# Side-chain changes in an antibody Fv against ZapA

The target is ZapA, a bacterial cell division protein, here from Bacteroidia. Its site is mostly helical, with a hydrophobic patch bordered by charged and polar side chains.

Target sequence: MKDKDFRIHIKIDGRVYPLNINRDEEERYRKAAKIVEETISSFRKMFQDNDNQDILAMTAFQVALRYTEEQQSRDYSQFVDDIKDIKDDISDFLKEKEKK

Starting Fv: VH: QVQLVQSGAEVKKPGASVKVSCKASGYEITGAAIHWVRQAPGQGLEWMGWIVPFFDRTNYAQKVQGRVTMTADTSTSTAYMDLRSLRSDDTAVYYCARYDFDTDSIVWGQGTTVTVSS VL: DIVMTQTPLSLSVTPGQPASISCKSSQSLVDYWGVNDLYWYLQKPGQPPQLLIYEASNRASGVPDRFSGSGSGTDFTLKISRVEAEDVGIYYCMQDRNGRFTFGQGTKVEIK

Backbone model:
Amino acid sequence: MKDKDFRIHIKIDGRVYPLNINRDEEERYRKAAKIVEETISSFRKMFQDNDNQDILAMTAFQVALRYTEEQQSRDYSQFVDDIKDIKDDISDFLKEKEKK
Amino acid sequence: QVQLVQSGAEVKKPGASVKVSCKASGYEITGAAIHWVRQAPGQGLEWMGWIVPFFDRTNYAQKVQGRVTMTADTSTSTAYMDLRSLRSDDTAVYYCARYDFDTDSIVWGQGTTVTVSS
Amino acid sequence: DIVMTQTPLSLSVTPGQPASISCKSSQSLVDYWGVNDLYWYLQKPGQPPQLLIYEASNRASGVPDRFSGSGSGTDFTLKISRVEAEDVGIYYCMQDRNGRFTFGQGTKVEIK
């Protein structure tokens, strides 16, 4: 049964998001929210000059990086190349924001 | 299972530089902060700074600002701490440390002893 | 930087007896999320520090329940309900309120 009839509320960056999910997946969804929230918290402490949009973009990239690592895929070199291109774009953006 | 393995002990003269390495296994080093903490003989722990490799961002403790450079090589999952203009009070064990989200804990390297003596 | 002050700096404890260590910060450690960014470490001789308590009151994985943390804002306490021989070492509090760690001076715990 893949019915999405179980409702949960997750909290990310002070905002509440209702989700309709399969009950069997509740732990996984809550773990995902926890990883995102903890990453946001860490980055806000470290990057106090960056606005909220920057922190969320950096968080999204960090989560994507963990995803590629944990896949343990034989052919993941291609995906890693794509992530490196995104990293370069984010790094350039952050350096631009550090200028006045 | 994240492990942090540091380079071996170093003996240096005042005025020299030292570069300590910290190689990570298990987790991607590039997306997480790597902290450096030192401990002089018989003294407490002293934070030196952090690097977030993938974003090329660093933050250094005031006491070592201007003398330290933290870098990383993402292709080898290795972080580096380069301390310049060494003084005798830089004699310490140098640790790298990193938060592990899976265990909600900080993983520490085994430490690198740096001795600065004439 | 945030100054962390531990008391006492040394404790001699009879095995099986409780121990209590105080840590005070020069500024509130409550972050944006309402979490106290205060950590307790134990360092045994010749070893790197090992985490005992995170976010003031949560035991790290594998830490026995005789260790407990409490406190909020600027005042924090680590308690060991019954000290055992393996608990000997130097205890540090550490703050991570602003990404710039600072540590207390350490409290040496010995068995008497």
């Amino acid at each position: 049964m893949k019915d999405k009839d179980f409702r949960i509320h997750i909290k990310i960056d002070g905002r509440v998001y209702p989700l309709n999910i399969n009950r069997d997946e509740e732990e996984r969804y809550r773990k995902a929210a926890k990883i995102v929230e903890e990453t946001i918290s860490s980055f806000r402490k470290m990057f106090q000059d960056n606005d909220n949009q920057d922190i969320l973009a950096m968080t999204a990239f960090q989560v994507a990086l963990r995803y590629t690592e944990e896949q343990q895929s034989r052919d993941y070199s291609q995906f890693v190349d794509d992530i490196k291109d995104i990293k370069d774009d984010i790094s350039d953006f952050l350096k631009e924001k550090e200028k006045k | 299972q994240v492990q942090l393995v540091q380079s071996g002990a170093e003996v240096k003269k005042p005025g020299a530089s030292v570069k300590v390495s910290c190689k990570a296994s298990g987790y991607e080093i590039t997306g997480a902060a790597i902290h450096w903490v030192r401990q002089a003989p018989g003294q407490g722990l002293e934070w030196m700074g952090w690097i977030v490799p993938f974003f090329d961002r660093t933050n250094y403790a005031q006491k070592v600002q201007g003398r330290v450079t933290m870098t990383a090589d993402t292709s080898t999952s290795t972080a580096y701490m380069d301390l310049r203009s060494l003084r005798s009070d830089d004699t310490a064990v140098y640790y790298c440390a990193r938060y592990d989200f899976d265990t909600d804990s900080i993983v520490w390297g085994q430490g690198t002893t740096v001795t600065v003596s004439s | 930087d945030i100054v962390m002050t531990q008391t006492p700096l040394s404790l001699s404890v009879t095995p099986g007896q409780p121990a209590s260590i105080s840590c005070k910060s020069s500024q509130s450690l409550v972050d944006y999320w309402g979490v106290n960014d205060l950590y307790w470490y134990l360092q045994k001789p010749g070893q790197p520090p090992q985490l005992l308590i995170y976010e003031a009151s949560n035991r790290a994985s594998g830490v026995p329940d005789r260790f407990s943390g409490s406190g909020s804002g600027t005042d924090f306490t680590l308690k060991i309900s019954r000290v055992e021989a393996e608990d000997v070492g130097i205890y540090y509090c550490m703050q991570d309120r602003n990404g710039r760690f600072t540590f207390g001076q350490g409290t040496k715990v010995e068995i008497k």

The patch includes target Phe43, Met46, Phe47, Met58 and Phe61, with Glu37, Glu38, Lys45, Arg66 and Glu69 around it. Binder residues are marked HC (heavy chain) or LC (light chain) and numbered sequentially along each chain. All structures and outcomes are computed predictions, and none has been confirmed by experiment.

## The CDR3 loops and HC CDR2

LC Asn98Arg ranks worse than the starting design. LC Asn98 only grazes target Lys45 and Gln48, and the arginine candidate has no reliable pose. A longer, positive side chain may be unwelcome so near the lysine.

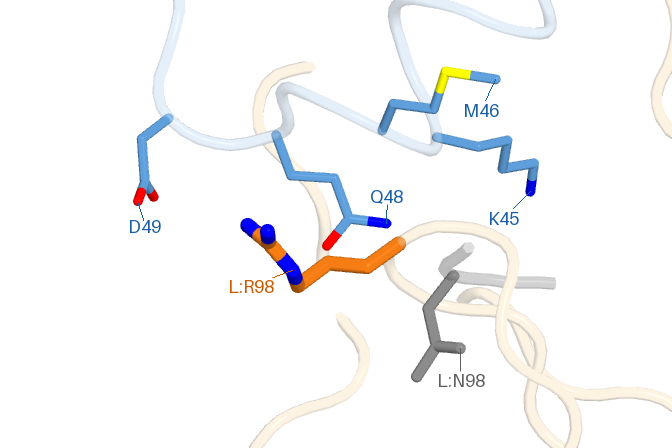
LC Asn98Arg, with the old side chain in gray, the new one in orange, and target Lys45, Met46, Gln48 and Asp49 in blue. Only one of the repeated predictions is pictured each time, with dashes for its possible hydrogen bonds; a bond that most other predictions lack is treated as absent in the text.

With HC Trp50Leu, predicted binding is weaker. The tryptophan rests against target Met46 and Phe47, while the leucine candidate cannot be placed with confidence. Leucine is also hydrophobic, but probably too small to cover the same surface.

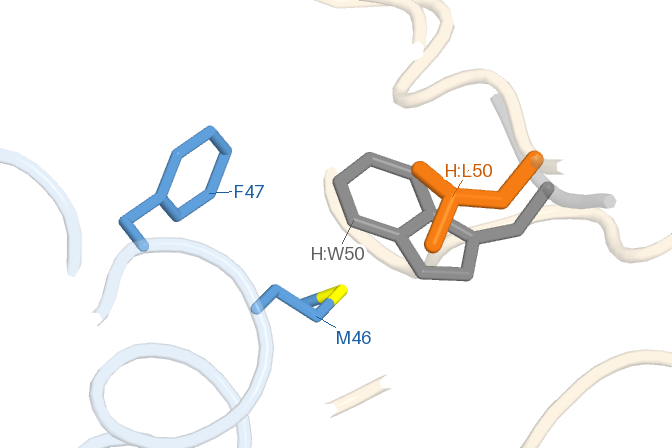
HC Trp50Leu beside target Met46 and Phe47.

HC Phe101Tyr/LC Gly99Asp ranks worse. Beforehand, HC Phe101 lies against target Glu38 and LC Gly99 brushes target Lys45; afterward, the pose is uncertain. The cost could come from the added hydroxyl, the replacement of a flexible glycine, or both.

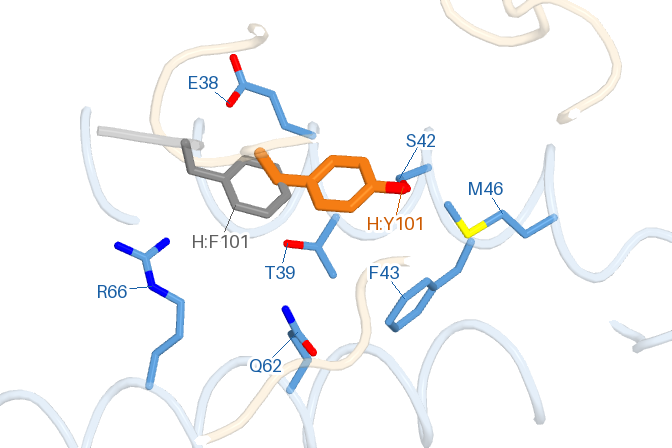
HC Phe101Tyr laid onto the earlier pose, among target Glu38, Ser42, Phe43 and Gln62.

## HC CDR1 and CDR2

HC Tyr27Lys leaves predicted affinity about level. A marginal contact with target Glu69 gives way to a positive charge near target Arg66, and the pose shifts. HC Val52 gains packing on target Met46, and HC Phe101 on target Ser42 and Phe43, but HC Asp104 loses its salt bridge to target Lys34. These effects may cancel, and the change is not kept.

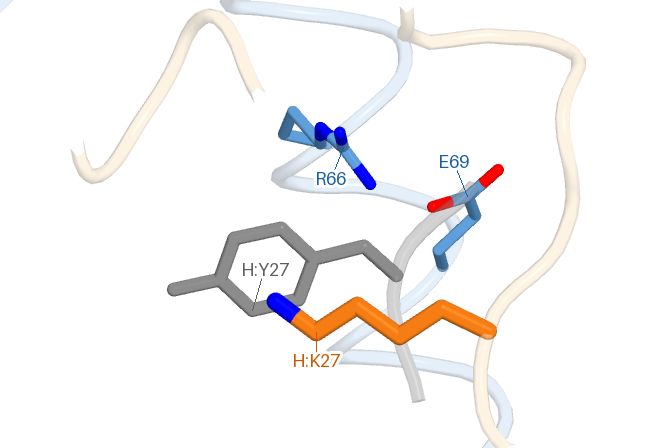
HC Tyr27Lys near target Arg66 and Glu69.

Predicted affinity falls with HC Arg57Thr. The arginine lies along target Phe47 and hydrogen-bonds to target Asn50. Threonine is probably too short to do both, although there is no dependable pose to show this.

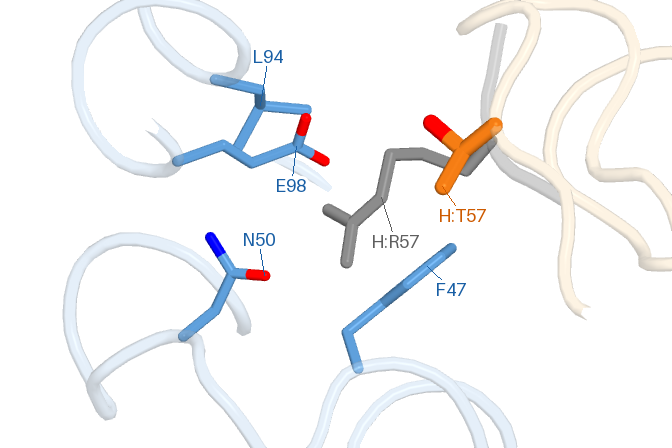
HC Arg57Thr overlaid on the earlier pose, near target Phe47 and Asn50.

HC Tyr27Asn ranks about the same and is set aside. Like the tyrosine, the asparagine scarcely reaches target Glu69. With aromatic, positive and small polar residues all faring alike, this position appears to contribute little.

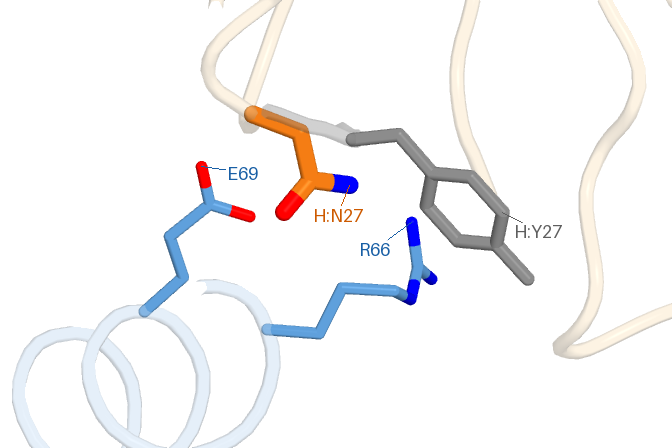
HC Tyr27Asn with target Arg66 and Glu69.

HC Gly31Phe weakens predicted binding. The glycine sits just within reach of target Phe43, Gln62 and Leu65, and the phenylalanine candidate has no trustworthy pose. Despite the hydrophobic neighbors, there may be too little room for a ring.

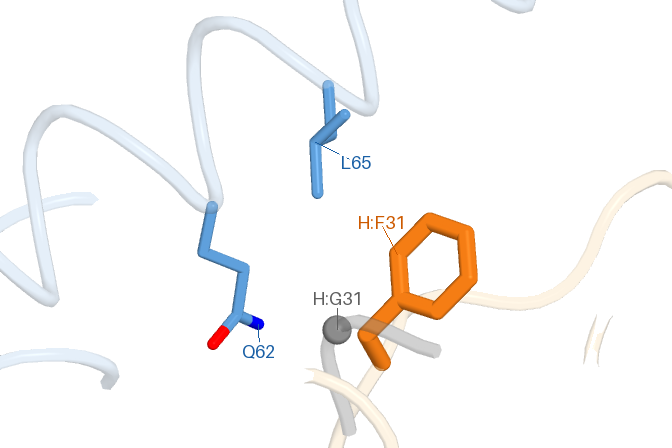
HC Gly31Phe beside target Gln62 and Leu65.

The HC Arg57Leu candidate ranks worse, and its placement is uncertain. Leucine could in principle pack against target Phe47, but its side chain cannot hydrogen-bond to target Asn50. Together with the threonine result, this suggests that both the reach and the polar tip of arginine matter.

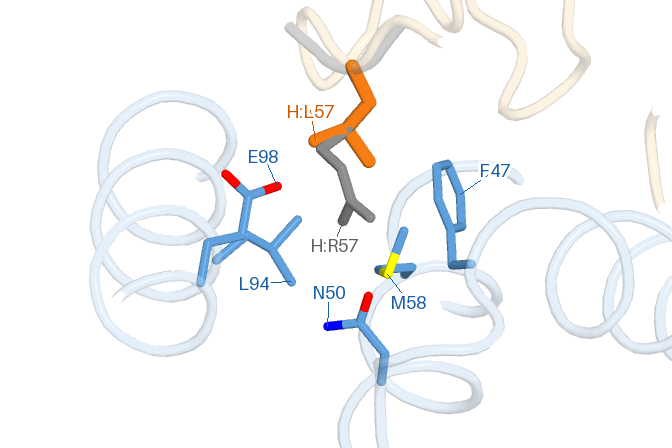
HC Arg57Leu laid onto the earlier pose, with target Phe47, Asn50 and Met58.

## HC CDR3 and the surrounding loops

With HC Trp50Lys/HC Asp104Tyr, predicted affinity falls and no reliable pose emerges. The pair removes the ring covering target Met46 and Phe47, along with a carboxylate that pairs with target Lys34 but sits near target Glu38. Lysine seems a poor match for the hydrophobic patch, though the two effects cannot be separated.

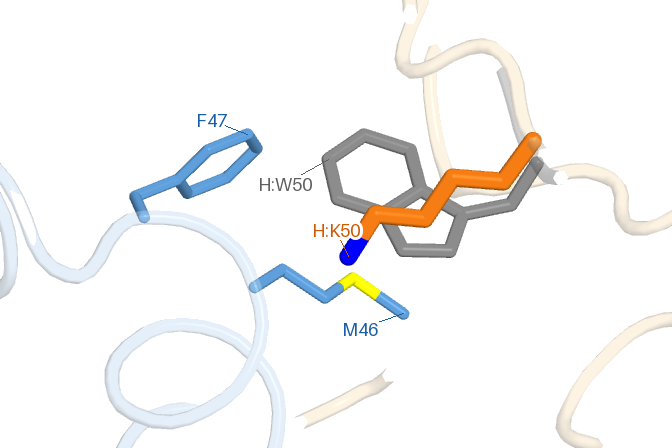
HC Trp50Lys overlaid on the earlier pose, against target Met46 and Phe47.

HC Phe101Lys ranks worse, so the starting Fv is still the best design so far. The phenylalanine packs against target Glu38, with which a lysine might form a salt bridge, yet the candidate cannot be placed reliably. The ring's shape may matter more here than a complementary charge.

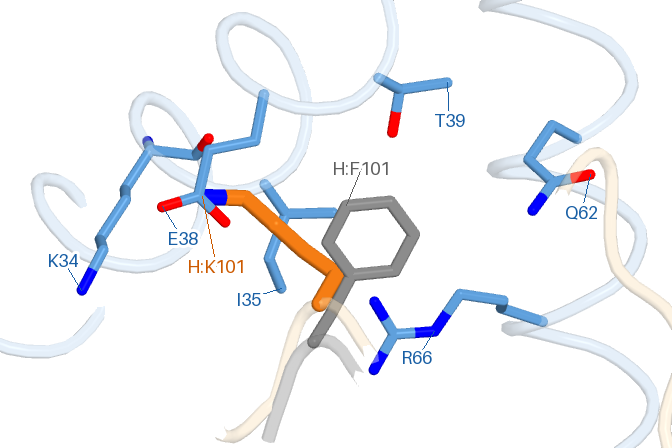
HC Phe101Lys laid onto the earlier pose, among target Ile35, Glu38, Thr39 and Arg66.

LC Trp33Arg ranks better and becomes the best design so far. The tryptophan spreads over target Glu37, Ile40, Ser41 and Arg44. The arginine keeps the packing on Glu37 and Ser41, though it approaches the like charge of target Lys45. Next door, LC Tyr32 gains a hydrogen bond to target Glu37 and packing on target Ser41. A flexible, positive side chain plausibly suits this acidic stretch of helix and lets its neighbor settle in.

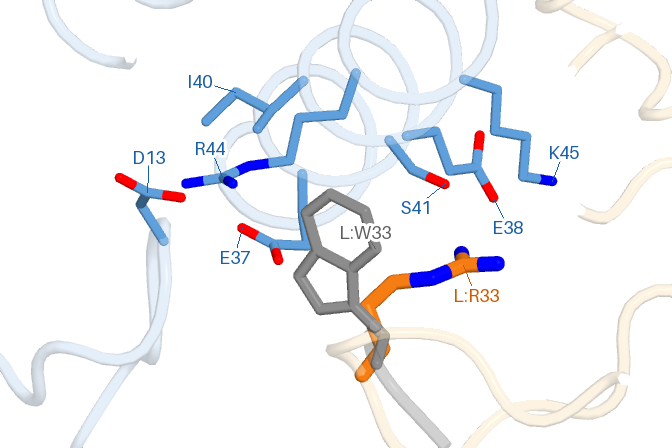
LC Trp33Arg with target Glu37, Glu38, Ser41, Arg44 and Lys45.

Adding HC Asp104Ser makes predicted binding far stronger, and the change is carried forward. The aspartate forms a salt bridge with target Lys34 but lies close to negative target Glu38. Serine gives up the bridge and instead packs against Glu38 and hydrogen-bonds to it.

HC Tyr99 also gains hydrogen bonds to target Ser42 and Lys45. LC Arg33 loses its packing on target Ser41 and its closeness to Lys45, while LC Asp96 loses a backbone hydrogen bond to that lysine. Replacing charge repulsion with a hydrogen bond is a likely source of the large gain.

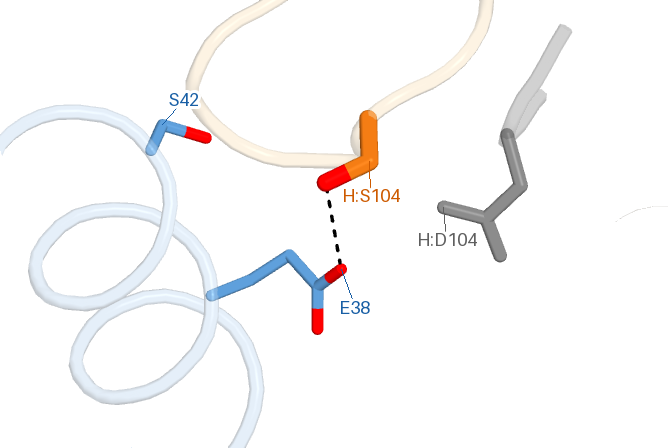
HC Asp104Ser beside target Glu38 and Ser42, with the old binder laid onto the new pose.

## Around target Leu65, Lys45 and Ile35

HC Phe54Tyr/LC Asp37Lys ranks far worse than the best design so far and yields no dependable pose. HC Phe54 contacts target Phe61 and Leu65, and LC Asp37 forms a salt bridge with target Lys45. Reversing the charge opposite that lysine is the more obvious suspect, but a hydroxyl among hydrophobic residues may also contribute.

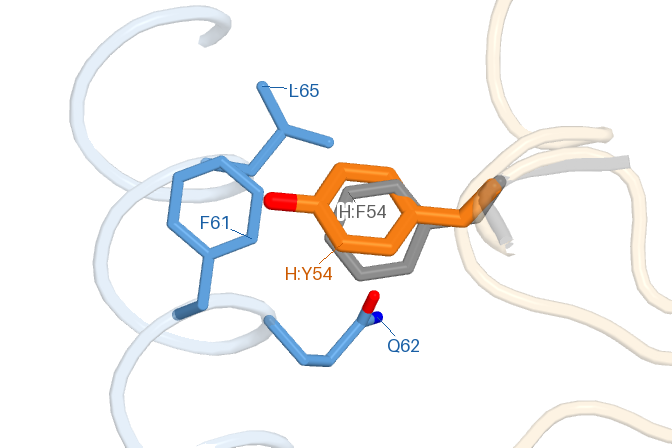
HC Phe54Tyr overlaid on the earlier pose, near target Phe61, Gln62 and Leu65.

Predicted affinity rises with HC Phe54Pro/HC Asp102Glu, and both changes are kept. The proline only skims target Gln62 and Leu65, giving up the ring's packing on Phe61 and Leu65. The glutamate still touches target Ile35, but lacks the aspartate's hydrogen bond to target Thr39 and salt bridge to target Arg66.

These local losses do not explain the improvement. It may come from the fit elsewhere: HC Thr30 gains a backbone hydrogen bond to target Gln62, HC Phe101 packs against the same glutamine, and HC Phe55 picks up packing on target Phe61. Neither change can be credited alone.

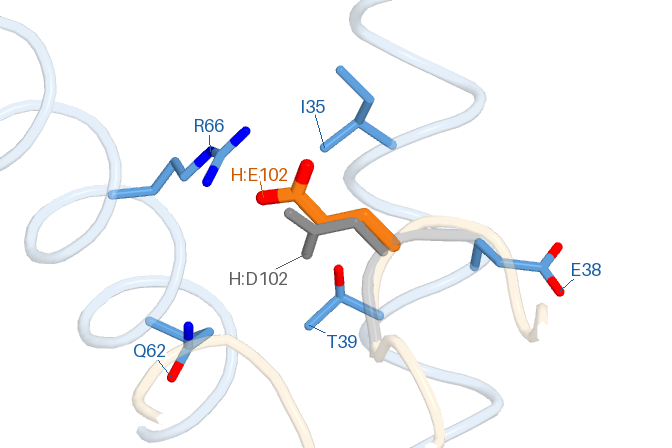
HC Asp102Glu among target Ile35, Glu38, Thr39, Gln62 and Arg66.

HC Glu102Phe leaves predicted binding essentially unchanged, so the glutamate stays. The ring keeps the contact with target Ile35 and extends to target Gln62, Val63 and Arg66. Touching more of the target brings no evident benefit here.

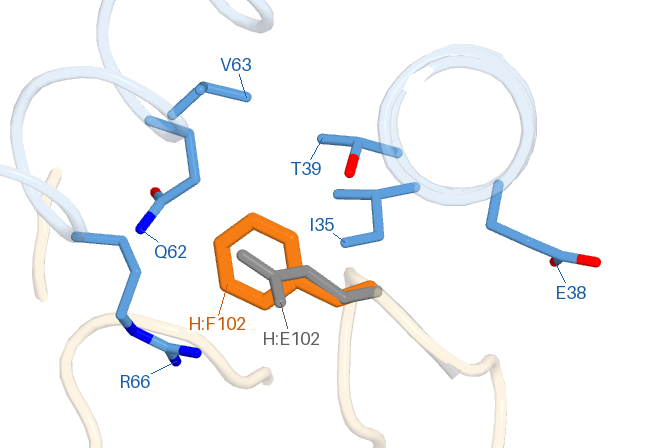
HC Glu102Phe with target Ile35, Gln62, Val63 and Arg66.

## HC CDR3 and the CDR1 loops

HC Phe101Ile/LC Arg33Tyr ranks far worse. In the best design so far, HC Phe101 nestles among target Ser42, Phe43, Met46 and Gln62, with a backbone hydrogen bond to Ser42. The isoleucine instead meets target Ile35 and Glu38 in a shifted pose. LC Tyr33 hydrogen-bonds to target Asp13, but lacks the arginine's salt bridge to target Glu38 and hydrogen bond to target Ser41.

Hydrogen bonds from HC Tyr99 to target Ser42 and from HC Thr30 to target Glu69 also disappear. New contacts, including a salt bridge between HC Glu102 and target Lys31, apparently fail to compensate. Either change could drive the shift.

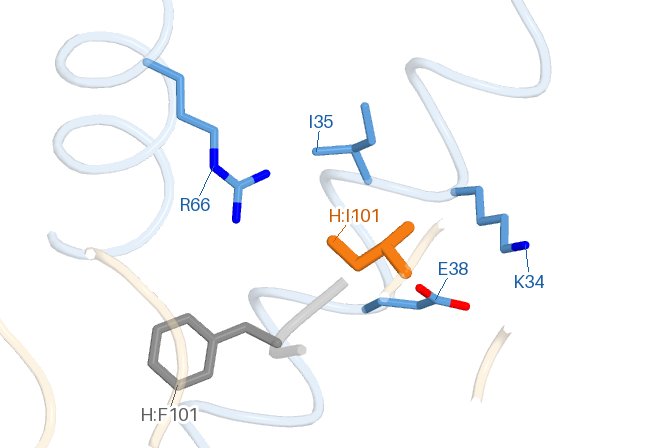
HC Phe101Ile near target Lys34, Ile35, Glu38 and Arg66, with the old binder laid onto the new pose.

With HC Thr30Met, the ranking holds about steady and the threonine is retained. The backbone hydrogen bond to target Gln62 survives, while the hydrogen bond to target Glu69 is lost. That second bond therefore seems to matter little.

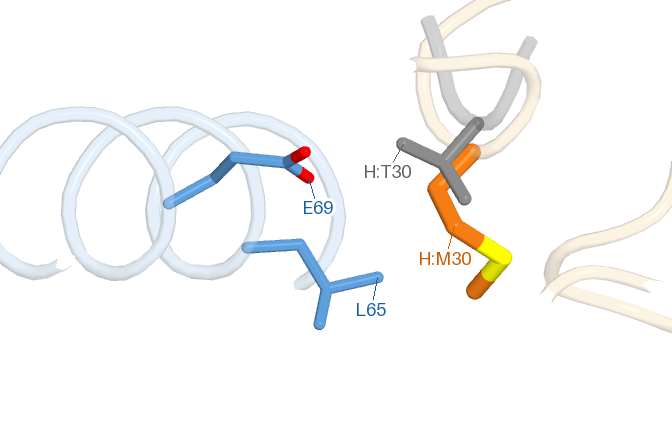
HC Thr30Met beside target Leu65 and Glu69.

Predicted affinity falls sharply with HC Gly31Leu/LC Asp96Glu. Where the glycine hardly meets target Gln62, the leucine packs against target Phe43, Phe61, Gln62 and Leu65 and makes a backbone hydrogen bond to Gln62. LC Glu96 preserves the salt bridge to target Lys45. Elsewhere, LC Tyr32 loses packing on target Glu37, and LC Arg33 gains packing on target Ser41 but nears positive Lys45.

The contacts do not account for so large a drop. Crowding at HC position 31 would agree with the phenylalanine result, but the longer LC side chain may share the blame.

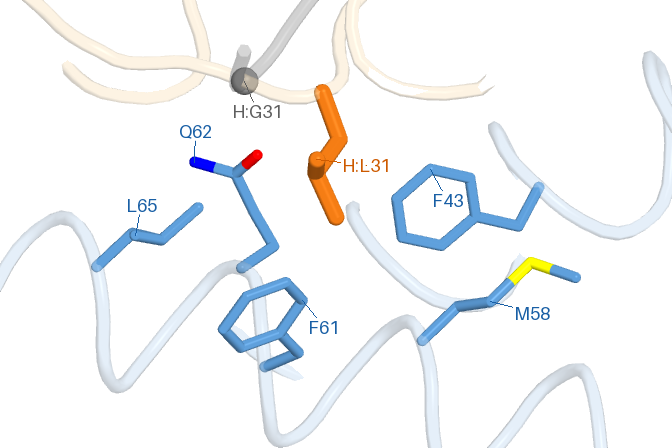
HC Gly31Leu among target Phe43, Met58, Phe61, Gln62 and Leu65, with the old binder laid onto the new pose.

## The whole interface

The best design overall carries HC Phe54Pro/HC Asp102Glu/HC Asp104Ser/LC Trp33Arg. It ranks far better than the start, and its interface is predicted with confidence.

Final Fv: VH: QVQLVQSGAEVKKPGASVKVSCKASGYEITGAAIHWVRQAPGQGLEWMGWIVPPFDRTNYAQKVQGRVTMTADTSTSTAYMDLRSLRSDDTAVYYCARYDFETSSIVWGQGTTVTVSS VL: DIVMTQTPLSLSVTPGQPASISCKSSQSLVDYRGVNDLYWYLQKPGQPPQLLIYEASNRASGVPDRFSGSGSGTDFTLKISRVEAEDVGIYYCMQDRNGRFTFGQGTKVEIK

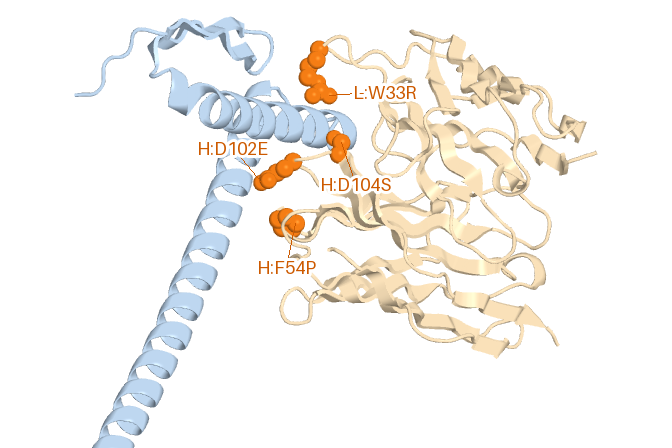
The final complex, with ZapA in pale blue, the Fv in pale orange and the side chains that differ from the start as orange spheres.

The predictions favor aromatic cover for the hydrophobic patch: HC Trp50 on target Met46 and Phe47, and HC Phe101 on target Phe43 and Met46. HC Phe55 adds packing on target Phe43, Met58 and Phe61, although no candidate varies it. At the edge, they favor the long, hydrogen-bonding HC Arg57 across target Phe47 and Asn50.

Near target Glu37 and Glu38, the preferred side chains are a small, neutral hydrogen-bond donor at HC 104 and arginine at LC 33. LC Tyr32 and HC Tyr99 supply further hydrogen bonds along that helix, while the acidic LC Asp37 and LC Asp96 pair with target Lys45. HC positions 27, 30 and 102 appear more tolerant.

The predictions argue against bulk at HC 31, shorter side chains at HC 57, loss of the rings at HC 50 and 101, negative charge at HC 104, and arginine at LC 98. Extra contacts alone are a poor guide to predicted affinity on this target.